Substitutions in a minibinder against a Laceyella spore coat protein

The target is a spore coat protein from Laceyella, or possibly one domain of it.

Target sequence: MEQLTQEELLKLEELLELEALSIKKTQAAINEGNETEWEPLLTEALTMHKQHLQQLIDQLRNHSGQARMQH

Starting binder sequence: SKRMIKSLLKKAKELKKEAENAKLPEKLQEIIDIIQKIINALENSDGDISKAKKDHNRYADELILVIVEKRKYIDLKLAKKIIKTLGGIFILLN

Structure prediction before any mutation:
């Protein structure tokens, strides 16, 4: 059974922070509300960032608390 | 599979051509550079879908962030094409 190394865990946490920042910035752009033609695209971008964040969270949970990962 | 990765590479390479044809100003050339990183990630995956997904998602997020931050300088039609292509690649990798 193979686990993520400490270096891999730190990289995963770094990626989580990047996703959170991307969500915050995309949501802020939507909240400005002055670019109505862009709003559907910004909403799609927000959805993609949230999906990527969820995948990273799932990967972290599988490593730390639920089941050992296998390759 | 290698067949799926080759199909995604075709989508990414077509996207790169479209971005190049848009004749982006110099400050937006990083869009083309990031698309190339996505192409490289898919090529270097060697058919490993899990590796391709992780690398693609990283560079796709980076590219989407650039589009959001610099949206006033990017044609909306091109931005739509980029984000739709990245979403399509994401769906097929998952």
């Amino acid at each position: 059974m193979e686990q993520l190394t400490q270096e891999e865990l730190l990289k995963l946490e770094e990626l989580l922070e990047l996703e959170a920042l991307s969500i915050k910035k995309t949501q802020a752009a939507i909240n400005e509300g002055n670019e109505t033609e862009w709003e559907p695209l910004l909403t799609e971008a927000l959805t993609m960032h949230k999906q990527h964040l969820q995948q990273l969270i799932d990967q972290l949970r599988n490593h730390s608390g639920q089941a050992r990962m296998q390759h | 599979s290698k067949r799926m990765i080759k199909s995604l590479l075709k989508k990414a390479k077509e996207l790169k051509k479209e971005a190049e044809n848009a004749k982006l100003p110099e400050k937006l050339q990083e869009i083309i550079d990031i698309i190339q990183k996505i192409i490289n990630a898919l090529e270097n995956s060697d058919g490993d879908i899990s590796k391709a997904k992780k690398d693609h998602n990283r560079y796709a997020d980076e590219l989407i962030l650039v589009i959001v931050e610099k949206r006033k300088y990017i044609d909306l039609k091109l931005a739509k094409k980029i984000i739709k292509t990245l979403g399509g690649i994401f769906i097929l990798l998952n």

Nothing here is measured in a lab: the structures and the effect of each substitution are all computed predictions.

The first mutant, R58K, changes an arginine in the binder's third helix that sits near the like-charged Lys11 of the target. Predicted affinity is essentially unchanged, and the starting design is kept. Lys58 rests against target Leu15 instead, but it is still positively charged, which may be why little changes.

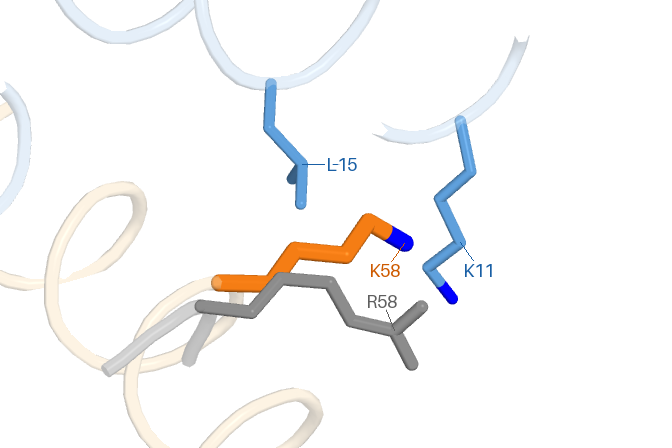
R58K beside target Lys11 and Leu15, with the old side chain in gray, the new one in orange and target residues in blue. These views use one predicted model apiece and draw its polar contacts as dashes; the text counts only contacts that most of the models share.

G87K adds a side chain in the binder's fourth helix, where glycine only grazes target Met48. It is predicted to improve binding and becomes the best design so far. Lys87 lies against Met48 and forms a salt bridge with target Glu44, while binder Arg71 gains a contact with target Leu42. Lysine probably suits this spot because it offers a hydrocarbon stem to the methionine and a charged tip to the glutamate.

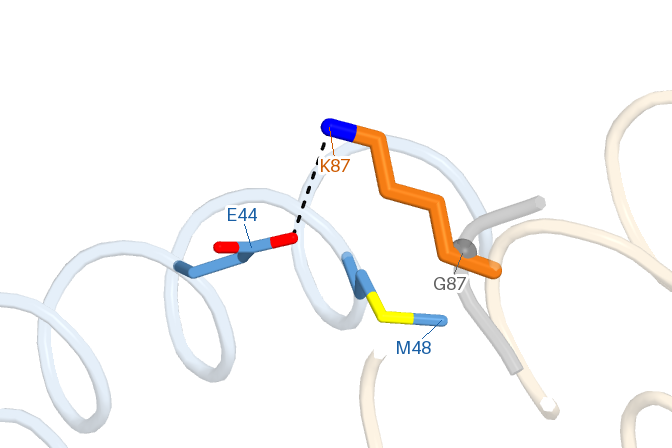
G87K with target Glu44 and Met48.

In the third helix, K54L replaces a lysine that just brushes target Gln59. Predicted binding stays about the same, so Lys54 remains. The leucine meets target Leu12, but this hydrophobic contact seems too peripheral to matter.

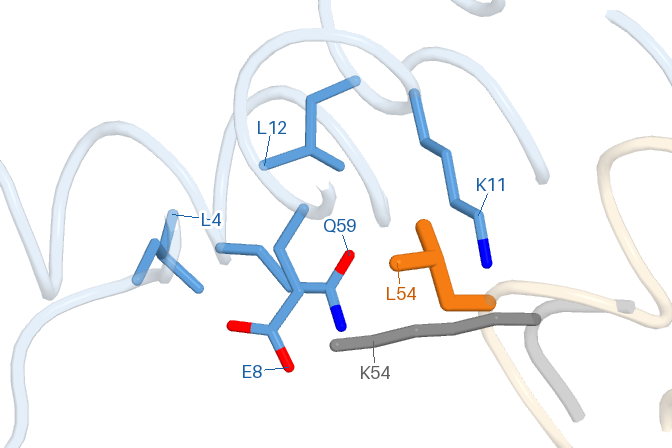
K54L with target residues including Leu12 and Gln59.

K87R exchanges the binder lysine that pairs with target Glu44 and leans on Met48. The substitution is predicted to be harmless but no help, and lysine is kept. Arginine makes both of the same contacts, suggesting that either long, positive side chain will serve.

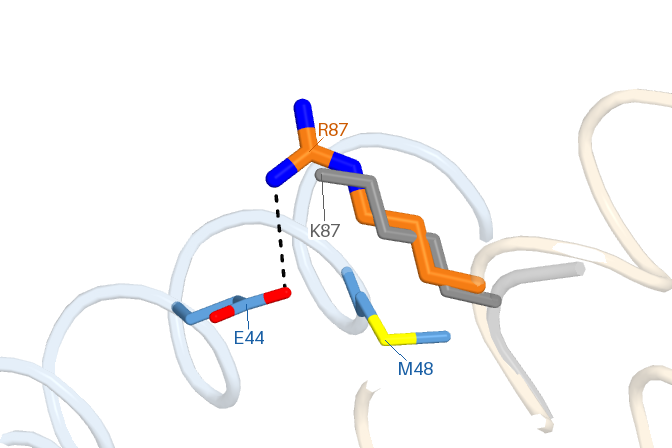
K87R with target Glu44 and Met48.

Binder Asn57, in the third helix, touches target His52 and hydrogen bonds to Gln55. With N57V, predicted affinity hardly moves, and the mutant is set aside. Valine keeps the His52 contact, but neither it nor binder Asn94 bonds to Gln55. Meanwhile binder Asp61 gains a hydrogen bond to target His49, and binder Lys54 settles against target Gln59. The bonds to Gln55 appear dispensable, or else these gains offset them.

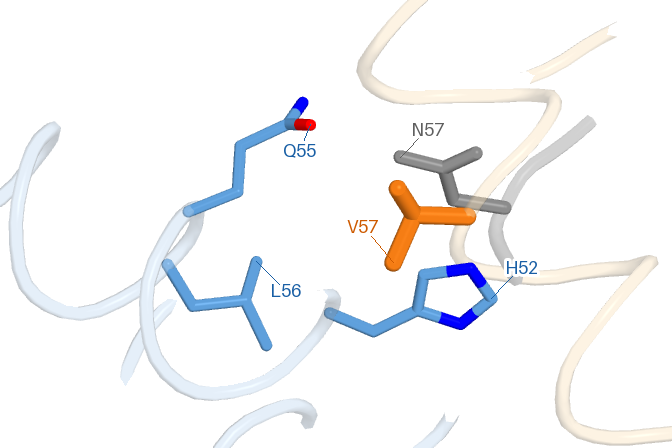
N57V with target His52, Gln55 and Leu56.

K80R alters a fourth-helix lysine that lies against target Leu41. No real change in binding is predicted, and Lys80 stays. Arginine touches the same leucine, presumably through the hydrocarbon stem that both residues have.

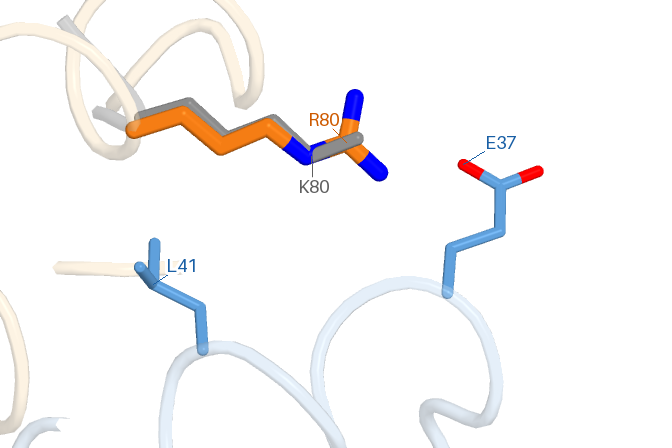
K80R with target Glu37 and Leu41.

D61N removes the charge from a third-helix aspartate that contacts target His49, hydrogen bonds to His52 and sits close to the negatively charged Glu19. Predicted affinity increases, making this the best design so far. Asn61 lies against target Glu19 and His49 and hydrogen bonds to Ser22 and His49. The likely reason is that an amide of nearly the same size escapes repulsion from Glu19 and can donate hydrogen bonds as well as accept them.

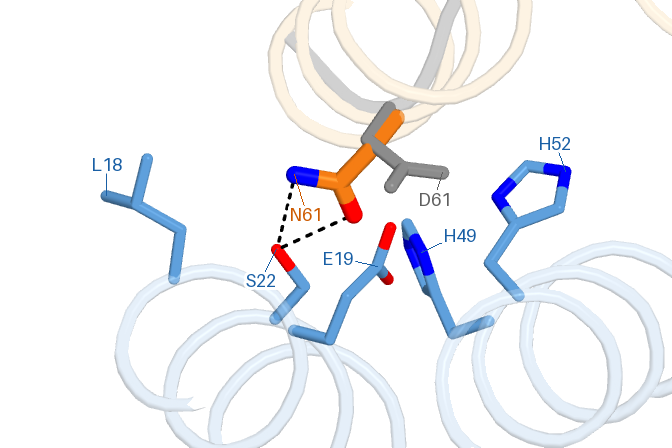
D61N with target residues including Glu19, Ser22, His49 and His52.

Binder Arg71, in the third helix, forms salt bridges with target Glu32 and Glu35 and also touches Ala29, Trp38 and Leu42. R71L is predicted to impair binding severely and is dropped. The mutant has no reliable modelled position on the target, so its contacts cannot be read. Leucine cannot form either salt bridge, and hydrophobic bulk alone seems a poor replacement.

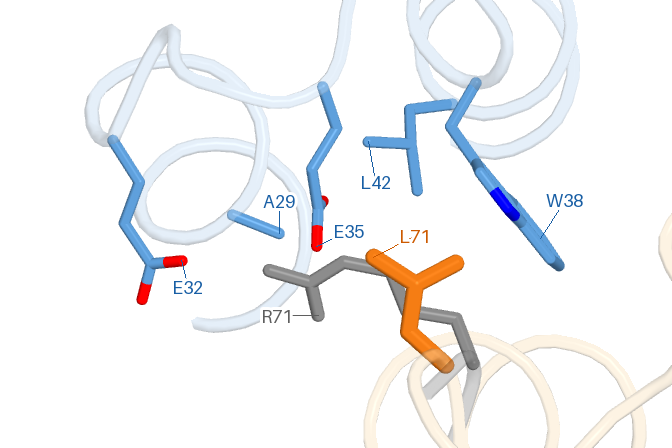
R71L, overlaid on the earlier design's pose, with target Ala29, Glu32, Glu35, Trp38 and Leu42.

I83F enlarges a fourth-helix residue that rests on target Leu41 and Glu44. Predicted binding is weaker, so isoleucine stays. Phenylalanine keeps both contacts and adds target Ala45, which does not explain the loss. Its ring may be too bulky for the space between the helices.

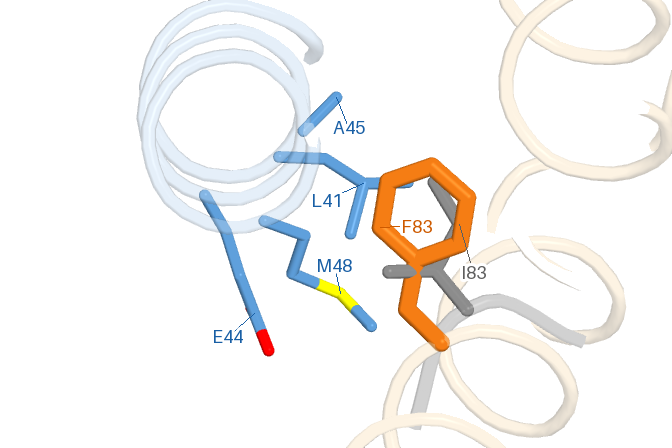
I83F with target Leu41, Glu44, Ala45 and Met48.

K72Q neutralizes a third-helix lysine that has only a marginal contact with target Glu35. It is predicted to make little difference and is not carried forward. Glutamine finds no consistent partner on the target, so this position probably contributes little.

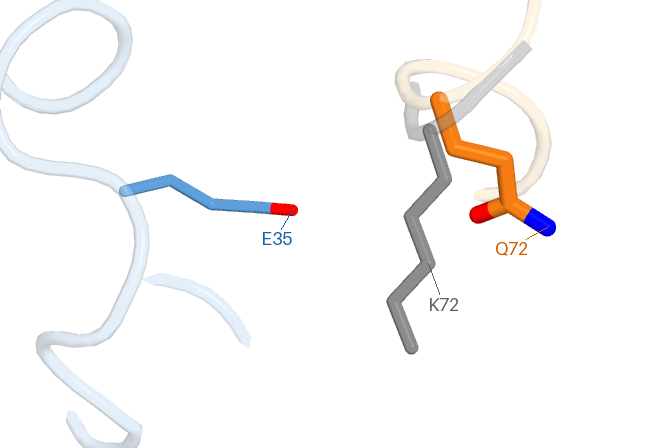
K72Q with target Glu35.

R71G removes the binder side chain that bridges to target Glu32 and Glu35 and lies along Trp38. Predicted affinity decreases sharply, and Arg71 is retained. Again the binder cannot be placed with confidence. Glycine gives up both the charge and the packing, and it may also loosen the helix.

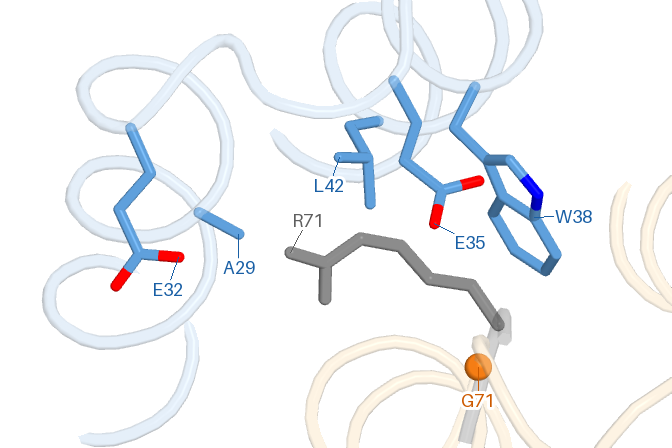
R71G with target Ala29, Glu32, Glu35, Trp38 and Leu42.

Binder Glu69, in the third helix, forms a salt bridge with target Lys25. The substitution E69F is predicted to be harmful and is discarded. The ring still touches Lys25, but binder Leu65 loses that lysine and binder Arg71 loses target Ala29. Packing against the lysine apparently does not make up for pairing with its charge.

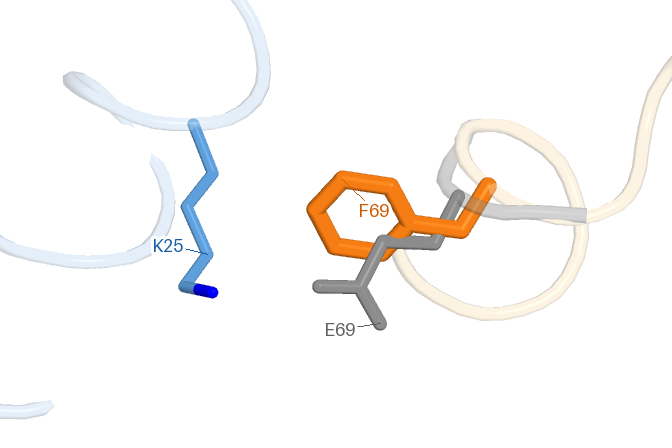
E69F with target Lys25.

V68I adds one carbon to a third-helix valine that sits against target Thr26 and Leu42. This mutant has weaker predicted binding, and valine is kept. Isoleucine touches the same two residues, but three contacts disappear elsewhere: binder Asn57 with target His52, binder Ile64 with target Ala45, and binder Arg71 with target Leu42. In a snug site, even this small addition may prop the helices apart.

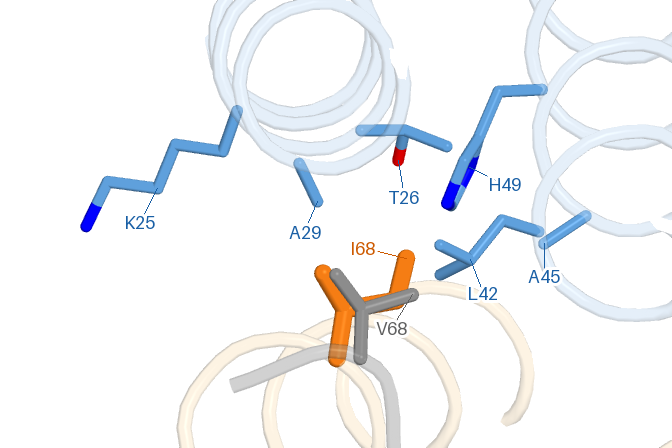
V68I with target residues including Thr26, Leu42 and Ala45.

I64Y changes a third-helix isoleucine that contacts target Ala45, Met48 and His49. Predicted binding is stronger, and the mutant becomes the best design so far. Tyr64 lies against target Ser22, Ala45 and His49 and hydrogen bonds to Thr26. Its neighbors adjust: binder Arg58 moves from target Leu15 to Leu18, binder Asn61 gains target Leu18 and a hydrogen bond to Glu19, and binder Val68 leaves target Thr26 and Leu42. The small target residues here probably leave room for a ring, with a polar partner for its hydroxyl.

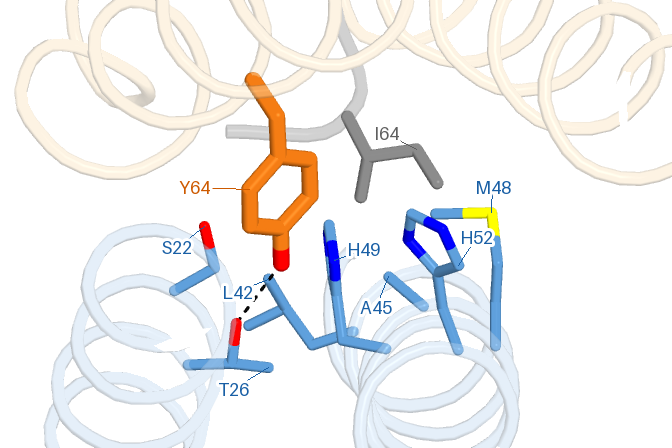
I64Y with target residues including Ser22, Thr26, Ala45 and His49.

The adjacent binder residue, Leu65, rests on target Leu21, Ser22 and Lys25. L65F is predicted to impair binding, so leucine remains. Phenylalanine reaches the same three residues, but the binder shifts. Its Arg58 and Asn61 lose target Leu18, Asn61 loses its bond to target Glu19, and Arg58 ends up near the like-charged target Lys11. The rigid ring seems to fit only by displacing the helix.

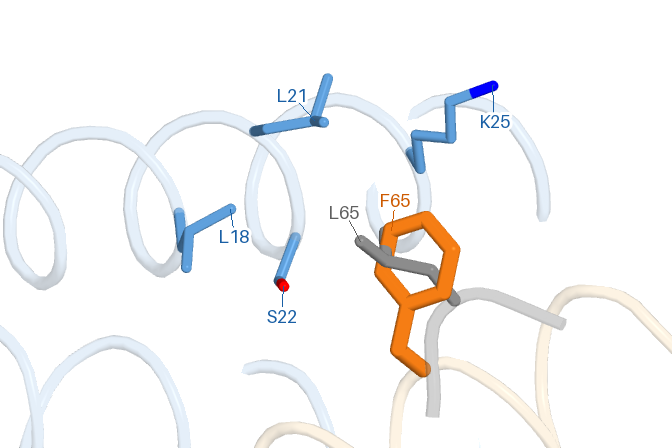
L65F with target Leu18, Leu21, Ser22 and Lys25.

R71E reverses the charge of the binder arginine that pairs with target Glu32 and Glu35 and touches Ala29 and Trp38. Predicted binding is far weaker, and the substitution is rejected. No dependable bound arrangement emerges. A glutamate would be expected to repel both acids, and together with the leucine and glycine mutants this suggests a need for a long, positive side chain.

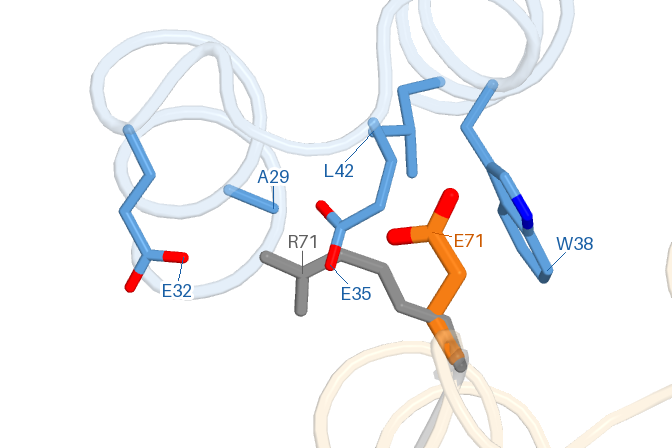
R71E, overlaid on the earlier design's pose, with target Ala29, Glu32, Glu35, Trp38 and Leu42.

L65Q puts a polar side chain in place of the binder leucine that touches target Leu21, Ser22 and Lys25. Predicted affinity is about level, and Leu65 stays. Glutamine contacts target Ser22 and His49 and hydrogen bonds to Thr26 and His49. The Leu18 contacts and the Glu19 bond are lost, as with phenylalanine, but here the new hydrogen bonds may compensate.

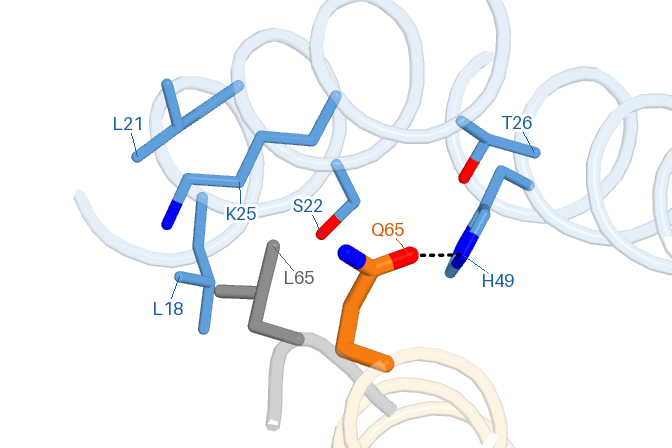
L65Q with target residues including Ser22, Thr26 and His49.

L76F enlarges a fourth-helix leucine that lies on target Glu37 and Trp38. It is predicted to be harmless, with no clear gain, and is not adopted. The ring keeps both contacts and reaches target Leu41, suggesting spare room that is worth little to fill.

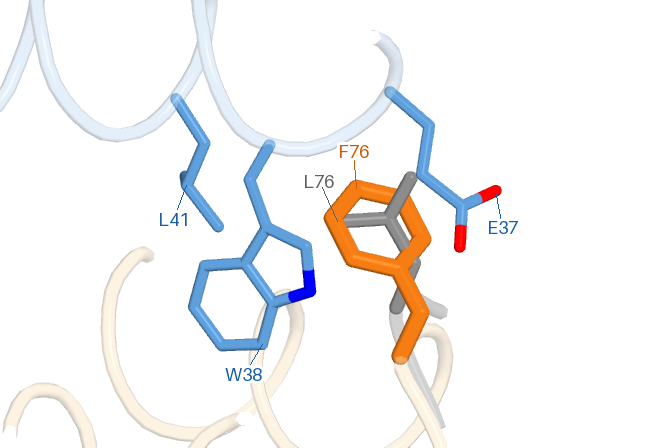
L76F with target Glu37, Trp38 and Leu41.

The best design overall carries G87K, D61N and I64Y. Its modelled interface is confident, and its predicted binding is much stronger than that of the starting design.

Final binder sequence: SKRMIKSLLKKAKELKKEAENAKLPEKLQEIIDIIQKIINALENSDGDISKAKKDHNRYANELYLVIVEKRKYIDLKLAKKIIKTLKGIFILLN

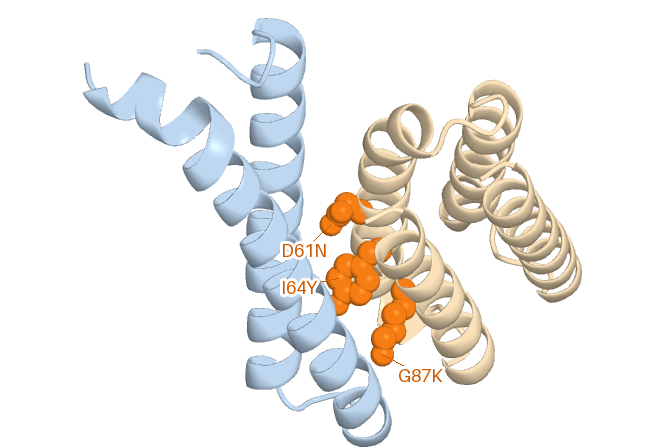
The final complex, with the target in pale blue, the binder in pale orange and the side chains that differ from the start as orange spheres.

The predictions favor a binder whose third and fourth helices match the target's charges. Most sensitive is binder Arg71, which pairs with target Glu32 and Glu35 and lies against Trp38. Binder position 87 does well with lysine or arginine, reaching across target Met48 to Glu44, and position 69 with a glutamate facing target Lys25. In the middle of the interface, the predictions favor a neutral amide at binder position 61, near target Glu19 and Ser22, and a tyrosine at 64 that bonds to target Thr26.

Around these, modest side chains are favored: valine at binder position 68, isoleucine at 83, and leucine or glutamine at 65. Binder positions 54, 57, 58, 72, 76 and 80 tolerate the substitutions tried, without predicted gain. The things to avoid are losing Arg71, placing an acid beside target Glu19, trading the Lys25 salt bridge for a ring, and adding hydrophobic bulk at binder positions 65, 68 or 83.